Target: the Surface-adhesin protein E-like domain-containing protein from Silvimonas.

Target sequence: MLPLLLATTLFSLDGTNQIDMDSVKRMGNVVTVRMATSGLKLDKDPRIANALSDLELDCTAHKARIVDSFYFDQGYKLVNKTPPHDSKLTPYTDDSVFALVEAKLCDVPALLPAPAPASTK

Starting antibody Fv, numbered sequentially along each chain: VH: EVQLVESGGGLVQPGGSLRLSCAASGFTVGDDYMHWVRQAPGKGLEWVASISPLKGIISYADSVKGRFTISADTSKNTAYLQMNSLRAEDTAVYYCARGPLVNYFLGPAYGMDYWGQGTLVTVSS VL: DIQMTQSPSSLSASVGDRVTITCRASQSVRGALAWYQQKPGKAPKLLIYSADDLQSGVPSRFSGSRSGTDFTLTISSLQPEDFATYYCQQDYRRTRTFGQGTKVEIK

A model of the two together, with the target as the first chain:
Amino acid sequence: MLPLLLATTLFSLDGTNQIDMDSVKRMGNVVTVRMATSGLKLDKDPRIANALSDLELDCTAHKARIVDSFYFDQGYKLVNKTPPHDSKLTPYTDDSVFALVEAKLCDVPALLPAPAPASTK
Amino acid sequence: EVQLVESGGGLVQPGGSLRLSCAASGFTVGDDYMHWVRQAPGKGLEWVASISPLKGIISYADSVKGRFTISADTSKNTAYLQMNSLRAEDTAVYYCARGPLVNYFLGPAYGMDYWGQGTLVTVSS
Amino acid sequence: DIQMTQSPSSLSASVGDRVTITCRASQSVRGALAWYQQKPGKAPKLLIYSADDLQSGVPSRFSGSRSGTDFTLTISSLQPEDFATYYCQQDYRRTRTFGQGTKVEIK
Repeated sequence: MLPLLLATTLFSLDGTNQIDMDSVKRMGNVVTVRMATSGLKLDKDPRIANALSDLELDCTAHKARIVDSFYFDQGYKLVNKTPPHDSKLTPYTDDSVFALVEAKLCDVPALLPAPAPASTK
Repeated sequence: EVQLVESGGGLVQPGGSLRLSCAASGFTVGDDYMHWVRQAPGKGLEWVASISPLKGIISYADSVKGRFTISADTSKNTAYLQMNSLRAEDTAVYYCARGPLVNYFLGPAYGMDYWGQGTLVTVSS
Repeated sequence: DIQMTQSPSSLSASVGDRVTITCRASQSVRGALAWYQQKPGKAPKLLIYSADDLQSGVPSRFSGSRSGTDFTLTISSLQPEDFATYYCQQDYRRTRTFGQGTKVEIK
């Protein structure tokens, strides 16, 4: 996923999902972050291969939602955006991408600095 | 409208095999979780297996690992449960159920929102 | 695996009664818990997901709540069609275990 953007510091959550560490914002127990997804193969819409999503996660309640999503084809042409489905914070399963975001972003106490940029890890 | 229809149940001897089918309409099997849940006569519900083709995730209950295989054929919008080495304790009504995924790849905890009617498997000599 | 323990195993109640069924998880399932209703010879029907969210088409007399690993299904005023068996199910781990069920019978 070229370009699109921009964030100079990406952290890989798994083989297909990366978060932009420079996009992380914290407001009390709630964290927001932008995530890039590649390698999508959706039977419902076969044009979709990539996505860019803004995520919101309540680290105390363990609930999350997708604020916005933008869906792209293999050539990074925008083909769809944000369904209205995720207007509400909802519990998530332990195999959800939100569980990976939680593990990376929710263990930062209020007195610690913002999470470091993605490492060589 | 969402519908799930199981088929393939029947009488089989211990050690035998059956393949159950769950034909879906009104949604795309490849984009959601599909589950098999069974219920022995007079007993409670027991989760058996789950598949998410989109996420590449398959899971099984310990009681069926190594004997049962869940799969999906997205071109036919159908999920399957291949049951091998059947035992008397596998006798049950087998339901398939949908677990919806939000935004094509994320898994909020929405439960199993639609169920089929069930198909009876009887394992008896 | 997470064990889900329902209480009571059965209960008798009259139409109009407030009915409470509890479900305890052996470890945290966060809020990822569903409640199902099943009548004899029928498939289960989802009532509540995410601990306290009412499924579309389910009457408002059904509600769910959570306190830690303890979850409660409440029927505020029992109706004749509510006599059934109720199951909780954790939806947090991949192994999606069910409680053993609670049978609600006419007193």

Nothing here comes from a lab: the structures are computed, and each effect is a model's judgment of the interface.

## Trial 1: VH position 105

The swap VH F105Y, in CDR-H3, is predicted to leave binding about the same. Phe105 rests against Met35, on a strand of the target. Tyrosine keeps the ring and that contact, reaches target Val97, and adds a hydroxyl, with a new hydrogen bond to target Ser53. Elsewhere, VH Thr28 loses touch with target Lys44. A new hydrogen bond need not be a net gain, since a polar group gives up water to make it. The starting design remains the incumbent, the best design so far.

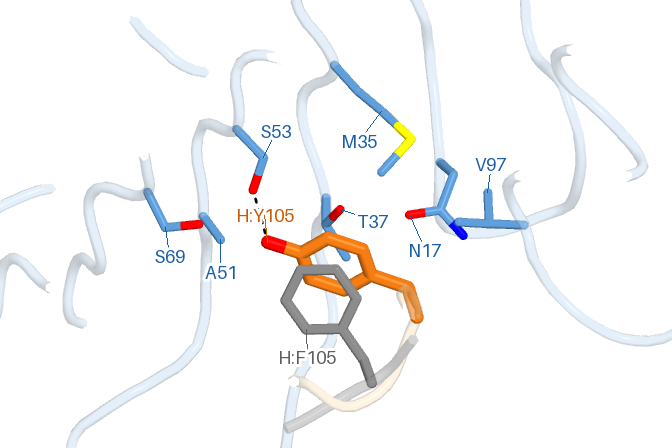
VH F105Y near target Met35, Ser53 and Val97, with the old side chain in gray, the new one in orange and target residues in blue. Here and below, any dashes link polar atoms that lie close in one sampled model; the text counts only contacts that most of the models share.

## Trial 2: VH positions 28 and 102, VL position 32

Together, VH T28D/V102Y and VL A32S are predicted to diminish binding. In the incumbent, VH Thr28 in CDR-H1 lies against target Asp43 and Lys44, VH Val102 in CDR-H3 meets target His85, and VL Ala32 in CDR-L1 grazes target Pro91. The variant cannot be placed reliably, so its contacts are unknown. Aspartate might be repelled by Asp43, tyrosine might be too bulky, or serine too polar beside a proline ring. None can be singled out, and all are dropped.

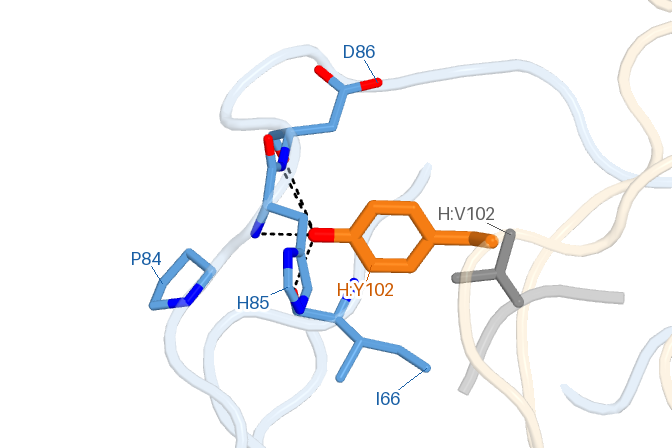
VH V102Y with target Ile66, Pro84, His85 and Asp86.

## Trial 3: VH position 103

VH N103S is predicted to diminish binding. Asn103, in CDR-H3, sits against Ile66 on a target strand, whereas the shorter serine only brushes Ile66 and target Tyr71. Its neighbor, VH Tyr104, also trades contact with target Tyr71 for target Thr37. Both asparagine and serine are polar, so the likely difference is reach: even a polar side chain can contribute by filling space. Asn103 stays.

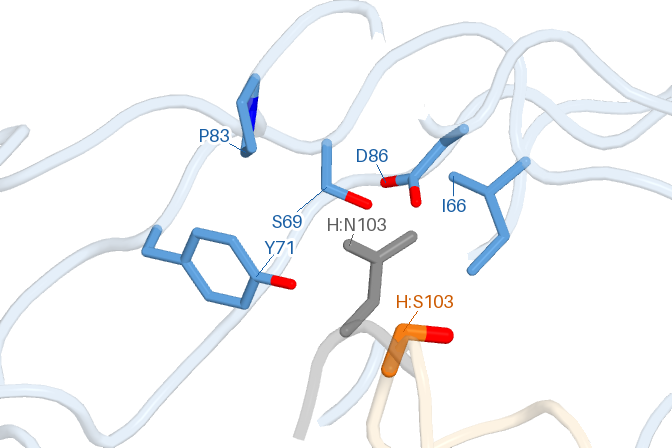
VH N103S with target Ile66, Ser69 and Tyr71.

## Trial 4: VL position 94

With VL R94K, predicted binding is essentially unchanged. Arg94, in CDR-L3, lies against the target's loop residue Asp95 and forms a salt bridge with it. Lysine keeps the charge and the contact but not the bridge, and VH Thr28 again slips off target Lys44. The bridge seems dispensable, at least while a long, positive side chain remains nearby. The incumbent keeps its arginine.

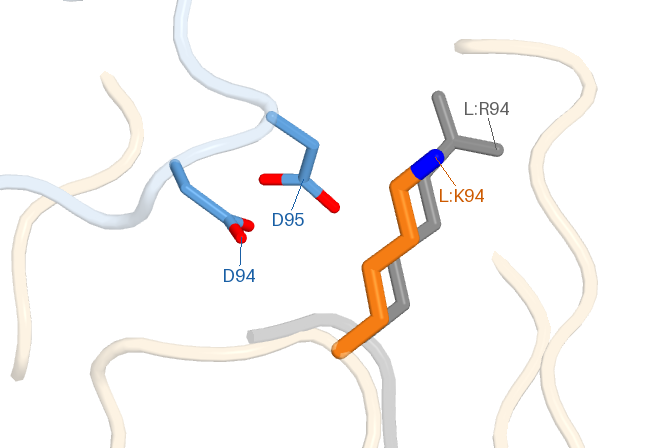
VL R94K beside target Asp94 and Asp95.

## Trial 5: VH positions 54 and 105, VL position 50

The combination of VH L54E/F105W and VL S50K is predicted to diminish binding sharply. The original residues all meet nonpolar target side chains: VH Leu54 in CDR-H2 touches Leu42, VH Phe105 touches Met35, and VL Ser50 in CDR-L2 touches Pro91. No dependable pose emerges for the variant. Placing charges against leucine and proline could be costly, and tryptophan might overfill its site, but these possibilities cannot be separated. The incumbent stands.

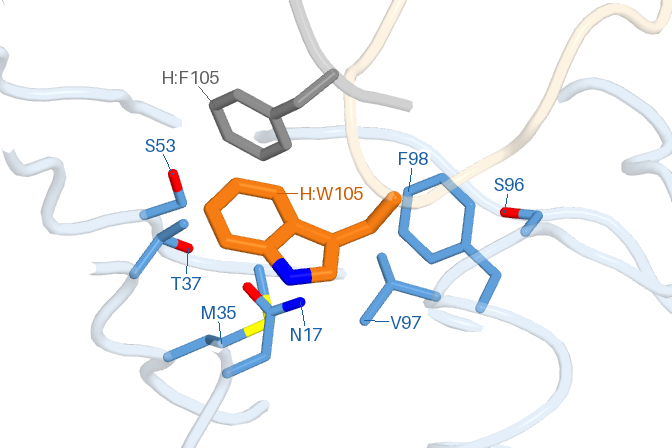
VH F105W, with the variant laid onto the earlier design's pose, among target Met35, Thr37, Ser53, Val97 and Phe98.

## Trial 6: VH position 33

VH Y33P makes no appreciable difference to predicted binding. Tyr33, in CDR-H1, hydrogen-bonds to target Asp95. Proline has no hydroxyl to offer and makes no lasting contact with the target, and the contact between VH Thr28 and target Lys44 also disappears. The lost hydrogen bond apparently contributes little, perhaps because Asp95 has other partners in the starting design, including VH Lys55 and VL Arg94. With nothing gained, the swap is not kept.

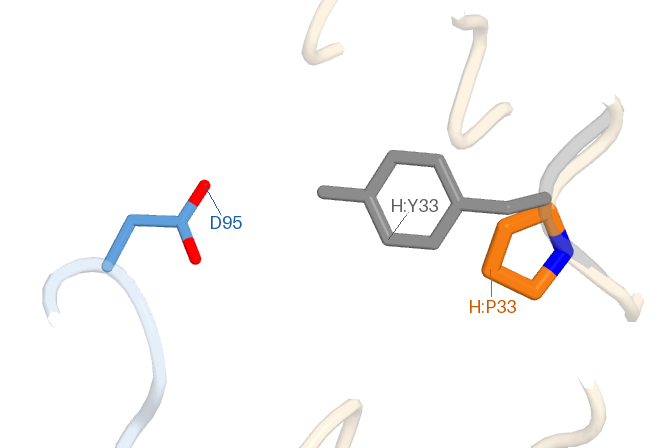
VH Y33P near target Asp95.

## Trial 7: VH position 31, VL positions 50 and 53

A large drop in predicted binding follows VH D31L combined with VL S50P/D53G. VH Asp31, in CDR-H1, sits near the like charge of target Asp43, but it also leans on target Lys44 and hydrogen-bonds to its backbone. In CDR-L2, Ser50 meets target Pro91 and Asp53 forms a salt bridge with target Lys88.

The variant's position on the target is too uncertain to read. Leucine removes a possible repulsion but cannot make a side-chain hydrogen bond, glycine cannot make the salt bridge, and proline and glycine may reshape CDR-L2. Any of these could matter, and none of the swaps goes forward.

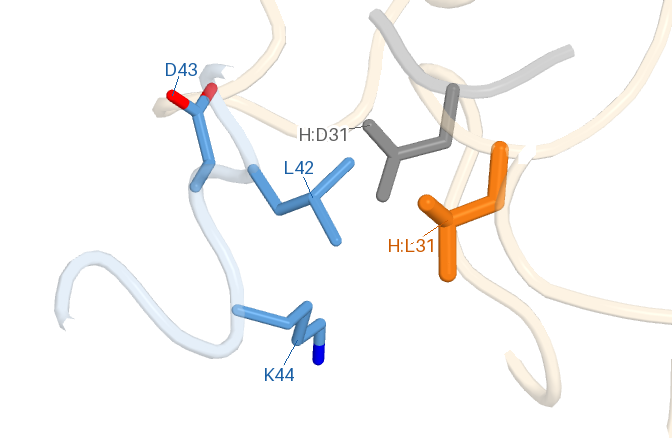
VH D31L with target Leu42, Asp43 and Lys44.

## Trial 8: VL position 92

On its own, VL Y92D is predicted to diminish binding greatly. This CDR-L3 tyrosine lies along target Thr93 and Asp94, and its backbone hydrogen-bonds to the backbone of Asp94. The variant yields no trustworthy pose, but here a single swap is responsible. Aspartate removes a broad packing surface and brings negative charge toward target Asp94 and Asp95, so lost packing, repulsion or both are plausible causes. The tyrosine is retained.

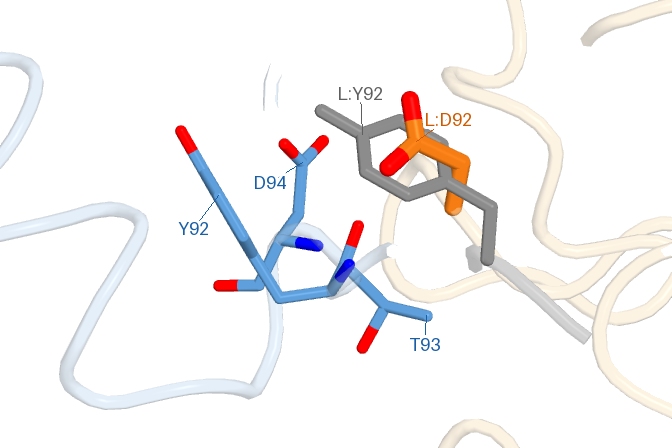
VL Y92D with target Tyr92, Thr93 and Asp94.

## Trial 9: VL position 32

VL A32V is predicted to boost binding. Alanine at this CDR-L1 position hardly reaches target Pro91, while valine fits against both Pro91 and target Tyr92. Its extra methyl groups probably fill a gap beside these rings without adding polar atoms that need partners. The gain comes even though VH Ala109 loses its backbone hydrogen bond to Pro91. This variant becomes the incumbent.

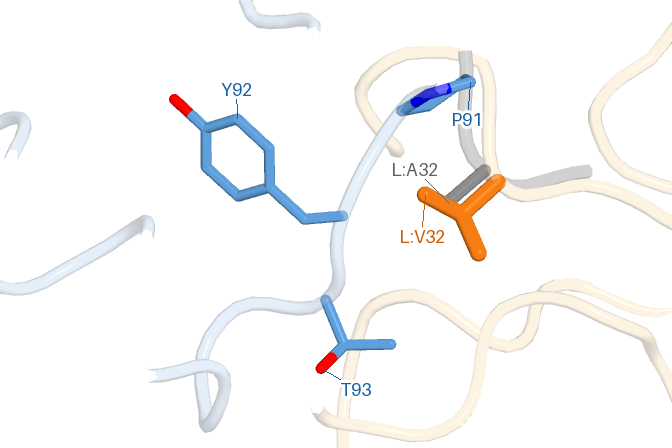
VL A32V with target Pro91, Tyr92 and Thr93.

## Trial 10: VH position 28

Adding VH T28P is predicted to boost binding further. In the current incumbent, Thr28 touches only target Asp43, whereas proline covers both Asp43 and Lys44. Its ring offers a compact packing surface and restricts the backbone, which may steady CDR-H1 against this target loop. Farther away, VH Lys55 regains a salt bridge to target Asp95, and VH Phe105 leaves target Leu40 and picks up Ile66, so the benefit may not be purely local. Pro28 joins VL Val32 in the new incumbent.

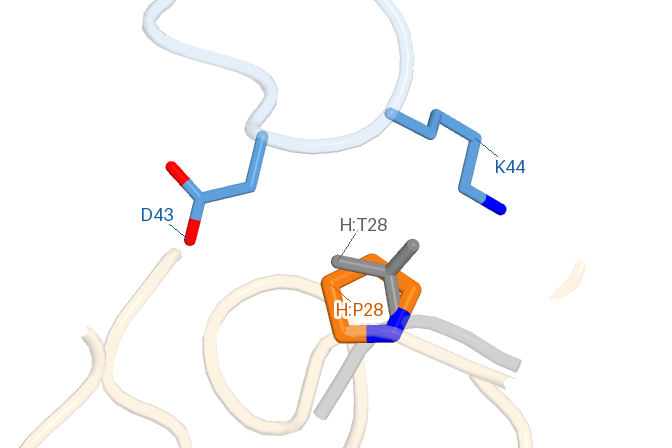
VH T28P beside target Asp43 and Lys44.

## Trial 11: VH position 57

The swap VH I57K is predicted to diminish binding. Ile57, in CDR-H2, rests on target Asp95. Lysine might seem a natural partner for that acid, yet it scarcely touches it. Nearby VH Lys55 loses its salt bridge to Asp95 and contacts target Thr16 instead, while VH Phe105 moves off target Met35 and Ile66 toward Leu40 and Leu42. Crowding of positive charges may be unsettling the fit, with effects that extend into CDR-H3. The incumbent keeps Ile57.

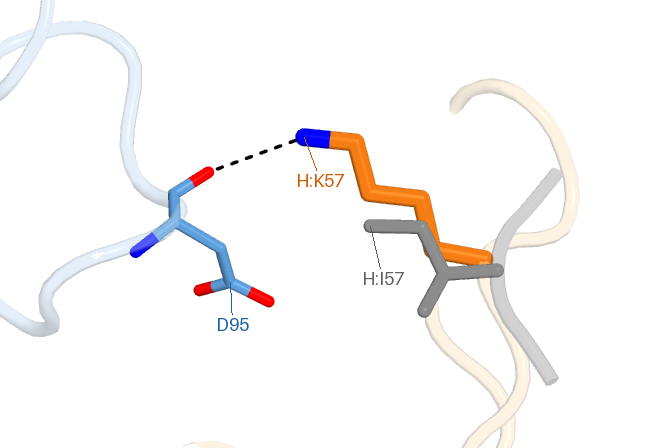
VH I57K near target Asp95.

## Trial 12: VH position 105

Tried on the current incumbent, VH F105Y is predicted to have little effect on binding. Phe105 now contacts target Met35, Thr37, Ile66 and Val97, and its backbone hydrogen-bonds to target Ser96. Tyrosine instead lies against target Thr37 and Leu40, with a hydrogen bond to Thr37, while VH Leu106 takes over Met35 and Ile66. This looks like an even exchange of contacts between neighbors, and the incumbent is unchanged.

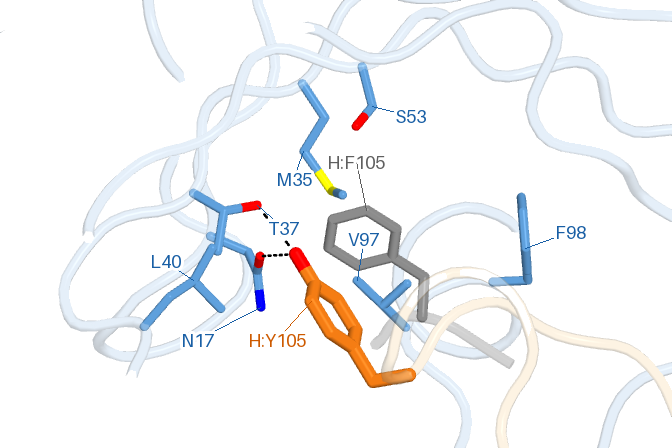
VH F105Y with target Met35, Thr37, Leu40 and Val97.

## Trial 13: VH position 108

Predicted binding holds steady with VH P108A. Pro108, in CDR-H3, sits against target Thr93, which the smaller alanine only skims. Neither that contact nor proline's rigidity appears essential here, so the value of a proline has to be judged position by position. The swap is not adopted.

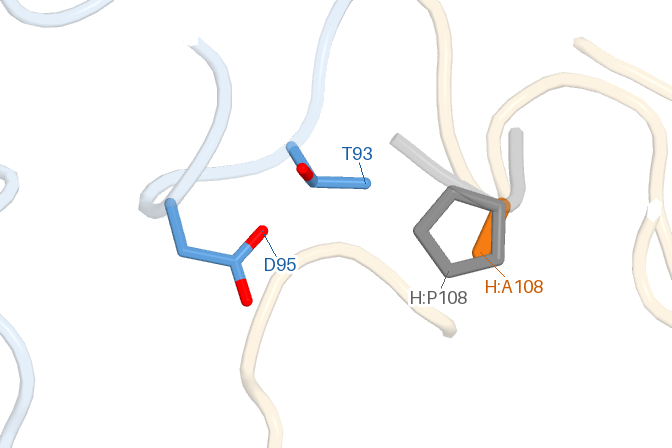
VH P108A with target Thr93 and Asp95.

## Trial 14: VH positions 105 and 106, VL position 93

VH F105Y/L106A together with VL R93S is predicted to boost binding. VH Tyr105 keeps phenylalanine's contacts with target Met35, Thr37, Ile66 and Val97 and extends to Ser53, Leu55 and Phe98. It hydrogen-bonds to Thr37 and Ser53, and its backbone now pairs with those of Val97 and Phe98 in place of the bond to Ser96. VH Ala106 keeps leucine's contact with target Phe98, adds target Tyr92 and makes a backbone hydrogen bond with target Thr93. VH Asn103 also reaches Phe98.

There are losses too. VL Ser93, in CDR-L3, gives up arginine's salt bridge to target Asp94 and is left barely in contact, and VH Tyr33, Lys55 and Ile57 lose their interactions with target Asp95.

Since F105Y alone is neutral in trials 1 and 12, one reasonable inference is that the small Ala106 lets the tyrosine settle more deeply. Neither L106A nor R93S is tested alone, however, so the credit belongs to the set, which passes whole into the new incumbent.

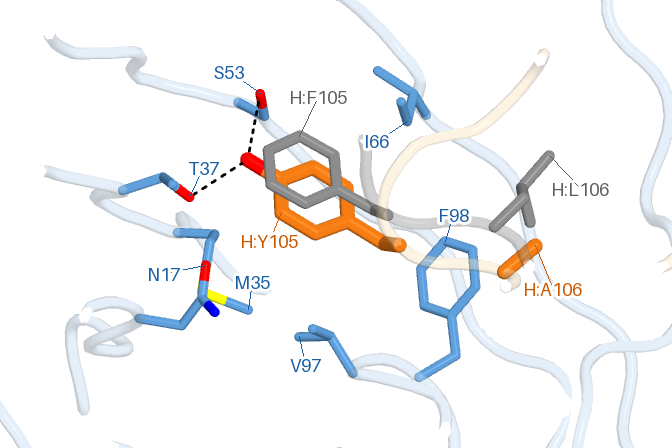
VH F105Y/L106A among target Met35, Thr37, Ser53, Ile66, Val97 and Phe98.

## Trial 15: VH position 100

VH P100E is predicted to be neutral for binding. Neither proline nor glutamate at this CDR-H3 position makes a persistent contact with the target, which probably explains why such a large chemical change matters so little. The incumbent keeps Pro100.

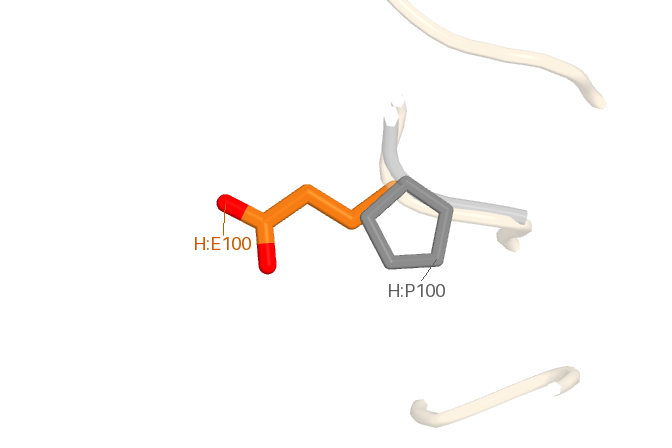
VH P100E, with no target residue close enough to be drawn.

## The final design

The best design overall is the incumbent from trial 14, carrying VH T28P/F105Y/L106A and VL A32V/R93S. Its interface is modelled with confidence, and together its swaps are predicted to boost binding greatly over the start.

Final sequence: VH: EVQLVESGGGLVQPGGSLRLSCAASGFPVGDDYMHWVRQAPGKGLEWVASISPLKGIISYADSVKGRFTISADTSKNTAYLQMNSLRAEDTAVYYCARGPLVNYYAGPAYGMDYWGQGTLVTVSS VL: DIQMTQSPSSLSASVGDRVTITCRASQSVRGVLAWYQQKPGKAPKLLIYSADDLQSGVPSRFSGSRSGTDFTLTISSLQPEDFATYYCQQDYSRTRTFGQGTKVEIK

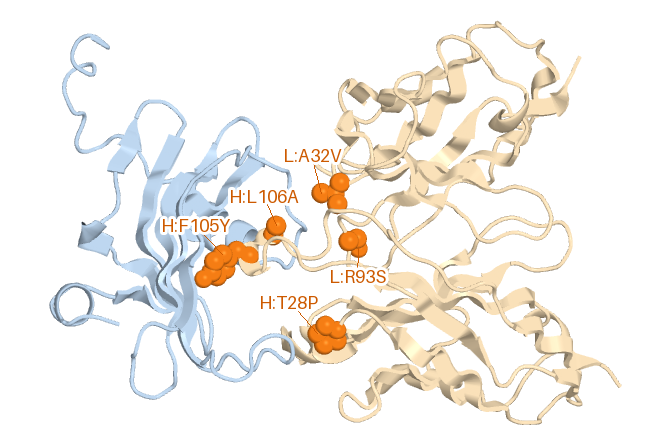
The whole final complex, with the target in pale blue, the binder in pale orange and the side chains that differ from the start as orange spheres.

## What the target wants

The predictions favor a CDR-H3 that fits closely into the largely nonpolar site formed by target Met35, Leu55, Ile66, Val97 and Phe98. The best arrangement found has tyrosine at VH 105, hydrogen-bonded to target Thr37 and Ser53, with a small alanine at VH 106 and accompanied by serine at VL 93. At VH 103, asparagine is preferred to the shorter serine.

Along the target loop from Pro91 to Asp94, they favor valine at VL 32 and the broad ring of tyrosine at VL 92. At target Asp43 and Lys44, they favor proline at VH 28. The final model also retains salt bridges from VL Arg30, Asp53 and Arg94 to target Glu102, Lys88 and Asp95, respectively, though only the last is tested alone, and lysine serves about as well there.

The clearest things to avoid are aspartate at VL 92 and lysine at VH 57. The combinations in trials 2, 5 and 7 are also disfavored, without any one swap being identified as the cause. VH 33, 100 and 108 tolerate the swaps tried. Overall, the predictions favor close packing and well-placed hydrogen bonds over extra charge around the target's acidic loop.